Comparing side chain edits in a minibinder against a phosphohydrolase

The target is a phosphohydrolase from Eubacteriales, and the sequence shown may be one domain of the protein. The site is mostly helical, with adjoining loops, and it mixes aromatic, polar and charged side chains.

Target sequence: MLNQSQLILEMSDYLANDPRRIHHFLKVLGFAQAISSCEQLDPCTATILETAAIVHDIGSKISEAKYGQSNGKLQEQEGPAEARKVLESLDYPSNIIDRVCYLVAHHHTYNTIAGLDYQVLIEADFLVNAYDRSLSPESIQSFGSRYFKTQTGKYLLERLYLKDHRT

Starting minibinder, 64 residues: QISPGMTVEYVNRLSRNEAFRAYKKGLSGALTEEEREEVIHAFYMGDSDEEFFSLLREYIRKYQ

Predicted starting complex, target first:
């Protein structure tokens, strides 16, 4: 049995003293679970998605340590190997590890979203970032129009950020 | 080509949200698709404001 709680604890250790990143992945996981359930993702896809939500920012800490900075390119470069190490240590199946590492390697590419696991991860991550980065209503509406596809993700975006829905 | 008013000095005076609006109007058309994706990621998902602003300054210098 895969143990999501052990993964959460392992990632909390990996990101020790960084509550911002720990809170971030927990919030992303929460949105990913809600969207996954309501969109009826099959169990394998849901497991890949939730696992990716927990580990998707794993590259940022190692990039900071190696290069004195972190950005999308450095995270894509460094993140997959770190994610693989953690997931192998917890005995995740190789098919899950391979797909999760793909998502970690491509999390900044929006022009080709292949698969519901990737689509839901982007939507969940944005739902968290929109508040945490204090994005303007204009920017939230623009991203939502272009990149949100799931009915559940769009519903959450509206309820959290689009105030005109209450007329 | 980038808009004449799209300078490093101008962008440095802007808030994060103002800079993204200026980017869309005055710089994005000059960038490649991959470069635009980098800016979008840095703005929406980046670790810091400096990640976003350093990319804008880099691309202003590249295309001015």
């Amino acid at each position: 049995m895969l143990n999501q709680s052990q993964l959460i604890l392992e990632m909390s250790d990996y990101l020790a003293n960084d509550p911002r990143r720990i809170h971030h992945f927990l919030k992303v996981l929460g949105f990913a679970q809600a969207i996954s359930s309501c969109e009826q993702l099959d169990p394998c896809t849901a497991t890949i998605l939730e696992t990716a939500a927990i580990v998707h920012d794993i590259g940022s800490k190692i990039s900071e340590a190696k290069y004195g900075q972190s950005n999308g390119k450095l995270q894509e470069q460094e993140g997959p190997a770190e994610a693989r190490k953690v997931l192998e240590s917890l005995d995740y199946p190789s098919n899950i590890i391979d797909r999760v590492c793909y998502l970690v390697a491509h999390h900044h590419t929006y022009n080709t979203i292949a698969g519901l696991d990737y689509q839901v991860l982007i939507e969940a991550d944005f739902l968290v970032n929109a508040y945490d980065r204090s994005l303007s209503p204009e920017s939230i509406q623009s991203f939502g129009s272009r990149y949100f596809k799931t009915q559940t993700g769009k519903y959450l975006l509206e309820r959290l950020y689009l105030k005109d829905h209450r007329t | 080509q980038i808009s004449p008013g799209m300078t490093v000095e101008y962008v440095n005076r802007l808030s994060r949200n103002e800079a993204f609006r200026a980017y869309k109007k005055g710089l994005s058309g000059a960038l490649t698709e991959e470069e635009r994706e980098e800016v979008i990621h840095a703005f929406y998902m980046g670790d810091s404001d400096e990640e976003f602003f350093s990319l804008l300054r880099e691309y202003i210098r590249k295309y001015q």

All structures here are computed models, and every effect on binding is a prediction that no experiment has checked. Each round edits the working design, meaning the best design so far, and is judged against it.

Round 1 makes the edit N17S in the binder's second helix, where N17 rests against target S136. The variant is predicted to bind about as well as the starting design, which remains the working design. The shorter serine only grazes S136, so that contact probably contributes little at this stage.

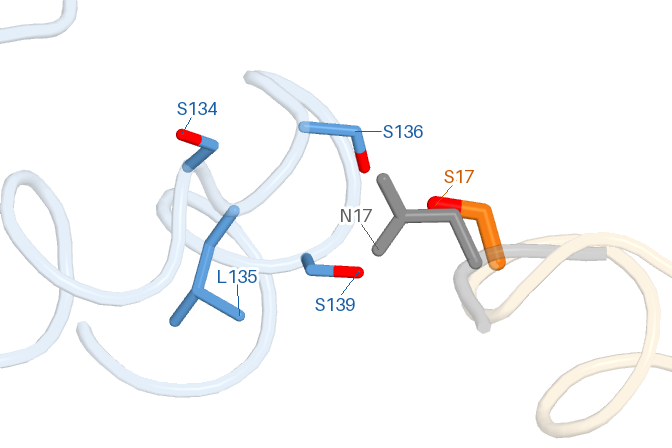
The N17S edit near target S134, L135, S136 and S139, with the old side chain gray, the new one orange and target residues blue. Throughout, dashed lines are the polar contacts of just the one model drawn; some don't hold up in repeat predictions, and the text doesn't count them.

Round 2 tries R16Q, one position earlier. Binder R16 holds its positive charge close to that of target R133. Placed in the working design, R16Q shifts predicted binding favorably, and it is carried forward. The glutamine hydrogen bonds to R133, which also gains hydrogen bonds to the backbone of binder A42 and F43. Removing the repulsion likely lets the target arginine settle against the binder's third helix.

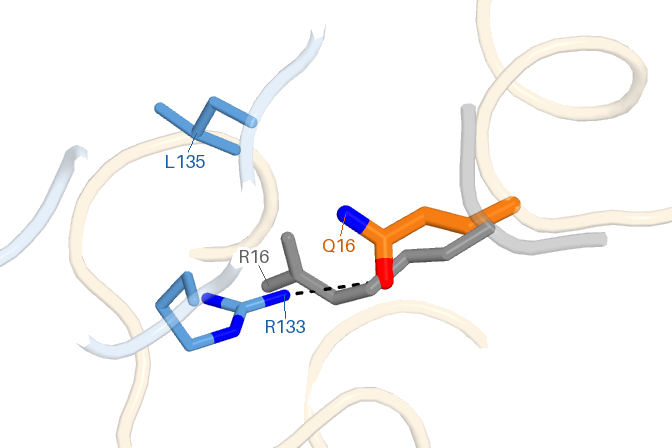
The R16Q edit beside target R133 and L135.

Round 3 combines Q16L with F43Y. Binder Q16 hydrogen bonds to target R133, while F43, in the third helix, lies against target S139 and bonds to R133 through its backbone. Computed binding strength is higher than for the working design, and both edits are kept.

L16 now lies against R133. Y43 retains the backbone bond, adds contact with target L135 and hydrogen bonds to S139. Binder N17 also gains contact with target L135 and S136, including a hydrogen bond to the S136 backbone. Leucine may suit the hydrocarbon stem of the arginine, and tyrosine offers a hydroxyl that phenylalanine lacks, but the gain cannot be assigned to either edit alone.

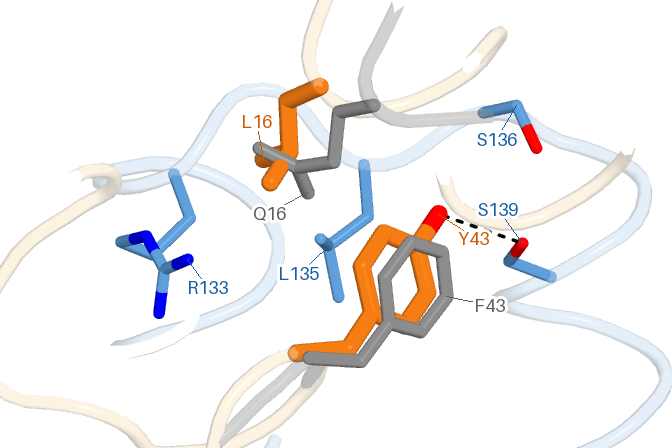
The F43Y and Q16L edits with target R133, L135, S136 and S139.

Round 4 introduces I40E in the third helix, where the isoleucine leans on target Y110. Relative to the working design, I40E is predicted to favor complex formation, so it is adopted. The glutamate forms a salt bridge with target R146. This charge pair apparently outweighs the loss of the Y110 contact, along with binder Y44's loss of its contact with target L135 and its hydrogen bond to the backbone of target S139.

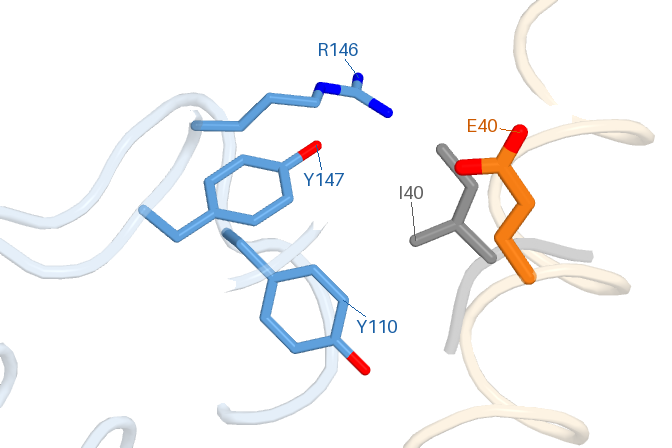
The I40E edit among target Y110, R146 and Y147.

Round 5 tests A42W, also in the third helix. The alanine meets the target through a backbone hydrogen bond to R133. What this edit does to predicted binding is reduce it sharply, and alanine stays. The tryptophan keeps the backbone bond and presses against target S70, N71 and Q75, but binder D47 loses its hydrogen bond to Q75 and binder E51 loses contact with N71. The large ring probably crowds this loop region and displaces its existing partners.

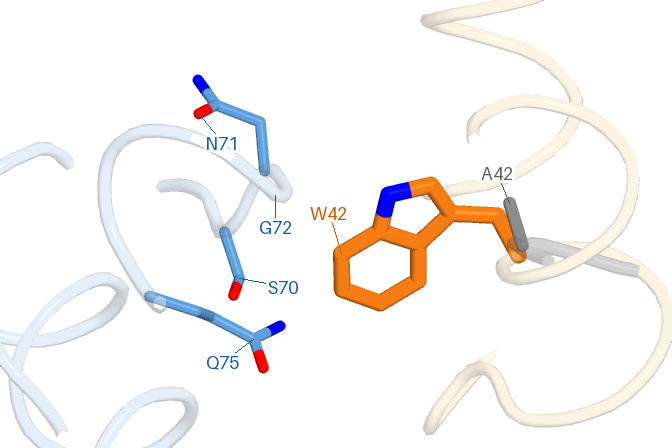
The A42W edit next to target S70, N71, G72 and Q75.

Round 6 pairs R21D in the second helix with F52D in the fourth. Binder R21 forms a salt bridge with target E138, and F52 only brushes target R133. The variant is predicted to bind worse, and neither edit is kept. D52 gains a salt bridge with R133, while D21 has no lasting target contact. Replacing the positive partner of E138 with a negative charge is a plausible cause, although the edits are not tested separately.

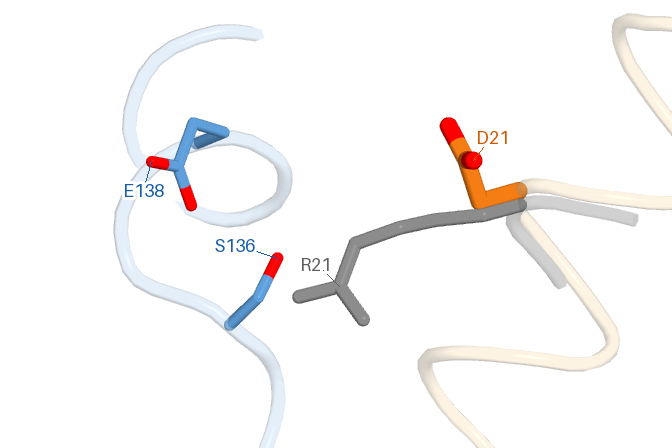
The R21D edit with target S136 and E138.

Round 7 makes M45Y and D49E. Binder M45, at the end of the third helix, nestles among target Y110, D125, F126 and N129, and D49 in the fourth helix forms a salt bridge with target R133. Together the edits shift modeled binding unfavorably, and both are set aside.

Y45 trades N129 for target F143 and hydrogen bonds to the backbone of target I122, while E49 hardly reaches R133. The surroundings rearrange too. Binder Y44 recovers the contacts lost in round 4, and binder H41 loses its hydrogen bond to Y110. Binder D47 leaves target D57 and Q75 for a salt bridge with target R20. Either the rigid ring or the broken salt bridge at position 49 could explain the decline.

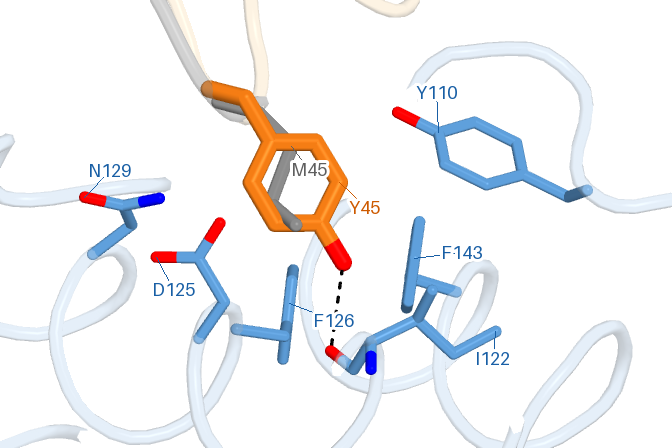
The M45Y edit among target Y110, I122, D125, F126, N129 and F143.

Round 8 combines H41D in the third helix with S48D in the following loop. H41 sits against target H108 and hydrogen bonds to target Y110, while S48 skims target R133. The pair is predicted to leave complex formation essentially unaffected, so the working design stands. D41 keeps both contacts and adds a hydrogen bond to H108, D48 still only skims R133, and binder M45 loses contact with target N129. Aspartate seems able to fill the histidine's polar role.

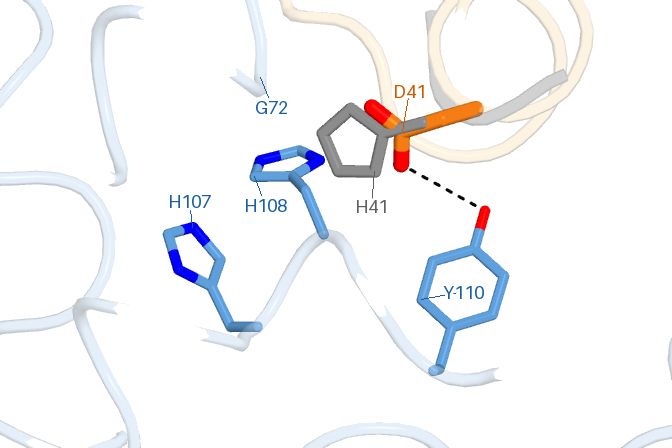
The H41D edit with target G72, H107, H108 and Y110.

Round 9 tries E51Y in the fourth helix, where the glutamate rests on target N71. The edit reduces predicted binding and is dropped. The tyrosine keeps that contact and adds a hydrogen bond to N71, so the contacts do not explain the loss. An extra hydrogen bond in a model is no guarantee of a better design.

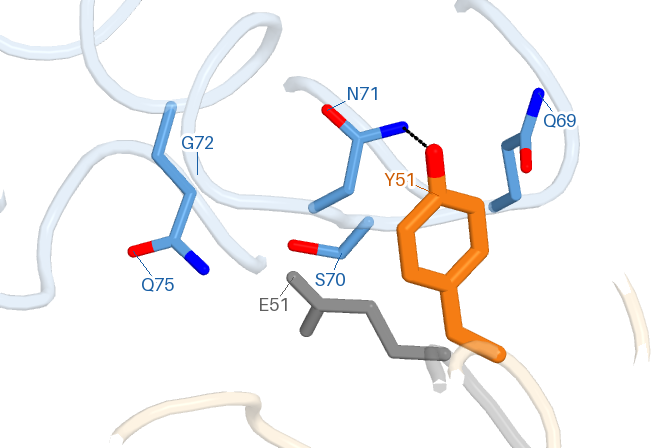
The E51Y edit beside target Q69, S70, N71, G72 and Q75.

Round 10 makes A42G, removing the methyl group from a residue whose backbone bonds to target R133. The variant is expected to bind about the same, and alanine is retained. Glycine makes the same backbone bond. Read alongside A42W, this suggests that the position works through its backbone and has little room for bulk.

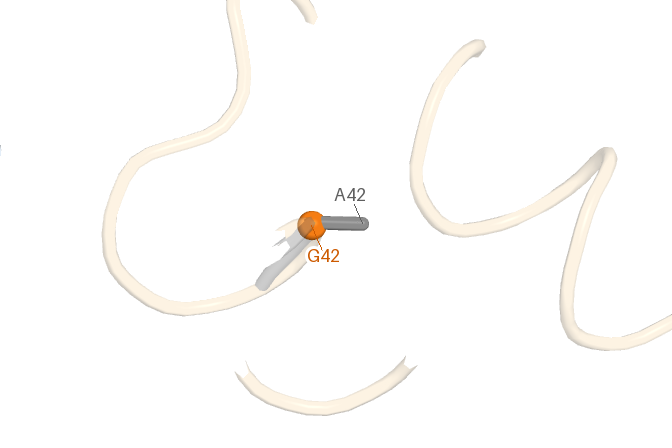
The A42G edit, with no target residue near enough to be drawn.

Round 11 tests E33T early in the third helix, where E33 makes only slight contact with target N111. In the working design, the edit leaves predicted binding where it was, and it is not adopted. Threonine finds no steady partner on the target, which fits a position at the fringe of the interface.

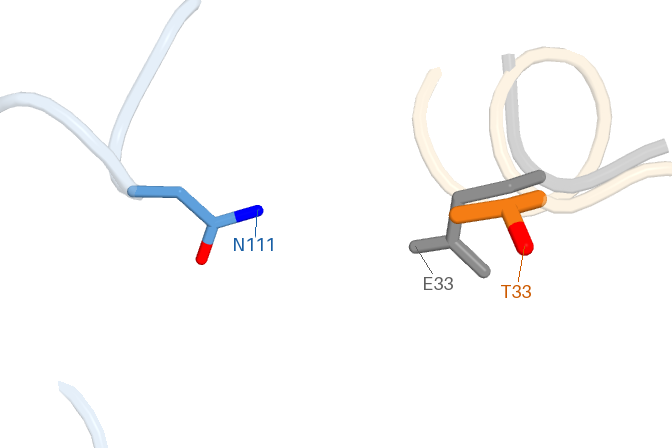
The E33T edit near target N111.

Round 12 takes S48D by itself, replacing the loop serine that skims target R133. Modeled binding strength is level with the working design, so serine stays. The aspartate remains at the edge of R133 without forming a salt bridge. An opposite charge nearby apparently adds little unless the two groups can actually pair.

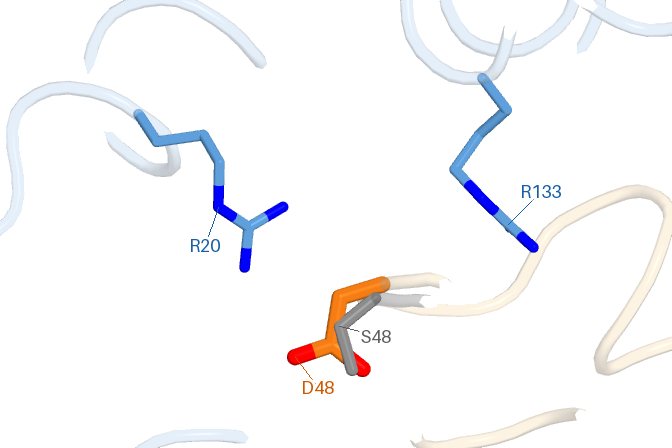
The S48D edit with target R20 and R133.

Round 13 introduces L16F. In the current working design, L16 only lightly touches target R133 and L135. The edit appears to leave predicted complex formation unaffected, and leucine is kept. Phenylalanine sits more fully against both residues, and binder Y44 regains contact with L135. Since this brings no clear gain, avoiding positive charge at position 16 may matter more than adding surface.

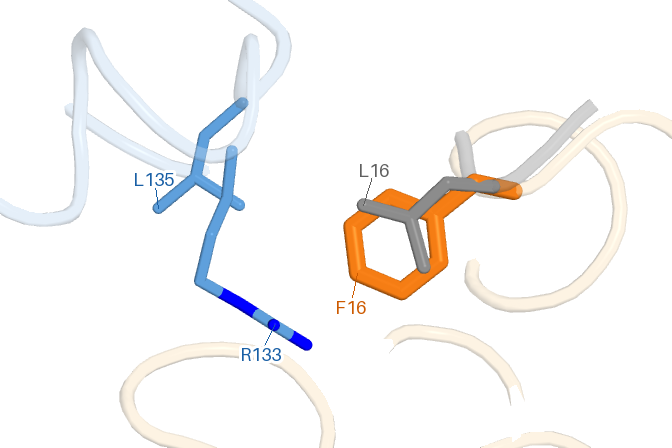
The L16F edit beside target R133 and L135.

Round 14 makes G46Y in the loop between the third and fourth helices, where the glycine backbone hydrogen bonds to target R133. The effect on computed binding is a large reduction, and glycine stays. The tyrosine retains the backbone bond, contacts target N71, G72 and H108, and hydrogen bonds to H108 and the G72 backbone. However, binder M45 loses target N129, and binder D47 loses its bond to target Q75. The ring may wedge the loop out of place, or the turn may need backbone angles that glycine adopts most easily.

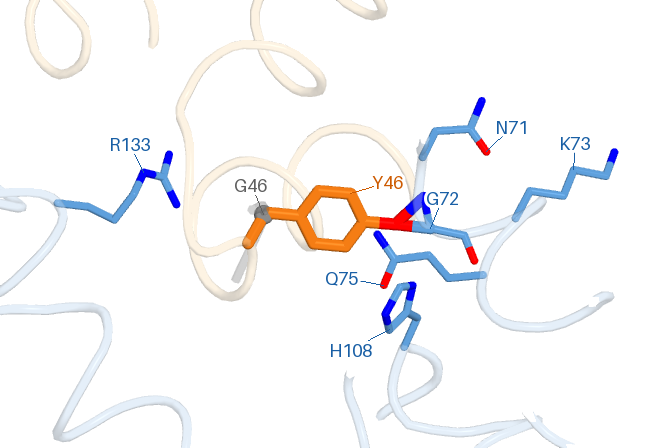
The G46Y edit among target N71, G72, K73, Q75, H108 and R133.

Round 15 pairs V39L in the third helix with S54G in the fourth. Neither original residue has a steady target contact. The variant is predicted to bind about the same and is not carried forward. The new residues also stay clear of the target. Binder D47 loses its hydrogen bond to target Q75, which suggests that this loss alone does not account for the large declines with A42W and G46Y.

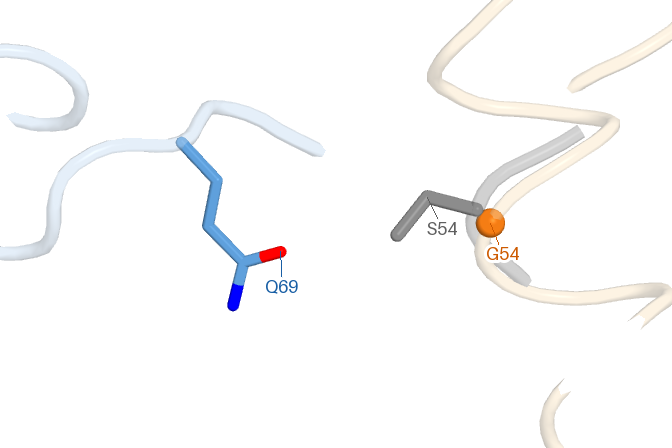
The S54G edit with target Q69.

Round 16 combines A42K and E51F. Binder A42 bonds to target R133 through its backbone, and E51 lies against target N71. Placed in the working design, the pair shifts predicted binding unfavorably and is discarded. K42 keeps its backbone bond and adds a hydrogen bond to the backbone of target S70, while F51 contacts S70 instead of N71. Earlier rounds disfavor a large residue at 42 and an aromatic one at 51, so either edit may contribute.

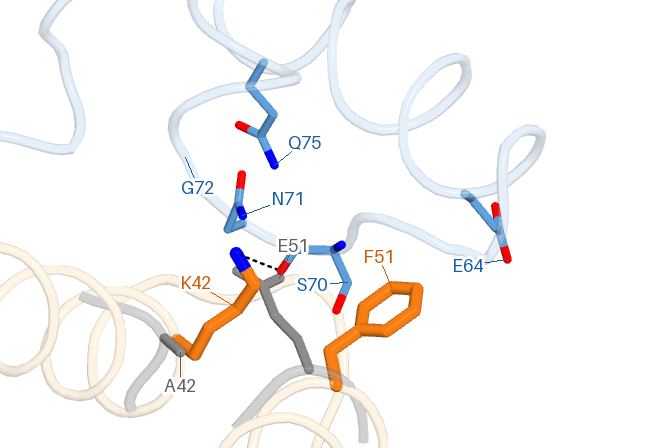
The E51F and A42K edits near target E64, S70, N71, G72 and Q75.

Round 17 makes M6F and Y44F. Binder M6 lies in a loop with no steady target contact, while Y44 in the third helix fits against target F126, S139 and F143. Predicted binding strength is level with the working design, which stays unchanged. F6 remains off the interface, and F44 keeps the tyrosine's partners. The ring therefore seems to supply the contact, with the hydroxyl dispensable.

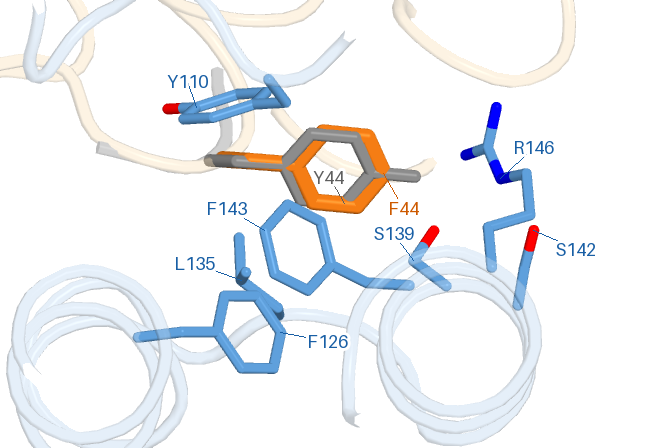
The Y44F edit with surrounding target residues, including F126, L135, S139 and F143.

The best design overall is the one from round 4, which differs from the start by R16L, I40E and F43Y. It is predicted to bind far better than the starting design, and its interface is modeled with confidence.

Final sequence: QISPGMTVEYVNRLSLNEAFRAYKKGLSGALTEEEREEVEHAYYMGDSDEEFFSLLREYIRKYQ

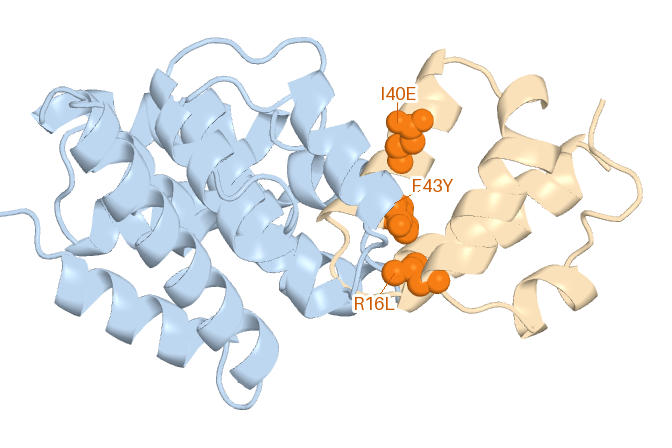
The whole final complex, with the target pale blue, the binder pale orange and the side chains that differ from the start as orange spheres.

The predictions favor an interface carried by the binder's third helix and the loop after it. At its center, an aromatic ring at 44 and methionine at 45 cover the patch around target F126, with tyrosine at 43 against target L135 and S139. Position 41 accepts histidine or aspartate to hydrogen bond with target Y110. Target R133 is best met by the binder backbone at 42, 43 and 46, an aspartate at 49 and an uncharged residue at 16.

Around this center, the models favor glutamate at 40 facing target R146 and keeping arginine at 21 facing target E138, although the preferences at 21, 43, 45 and 49 rest on paired edits. They disfavor arginine at 16, an aromatic ring at 51 and, most strongly, bulky rings at 42 and 46, where alanine or glycine at 42 and glycine at 46 give better predicted binding despite touching less of the target.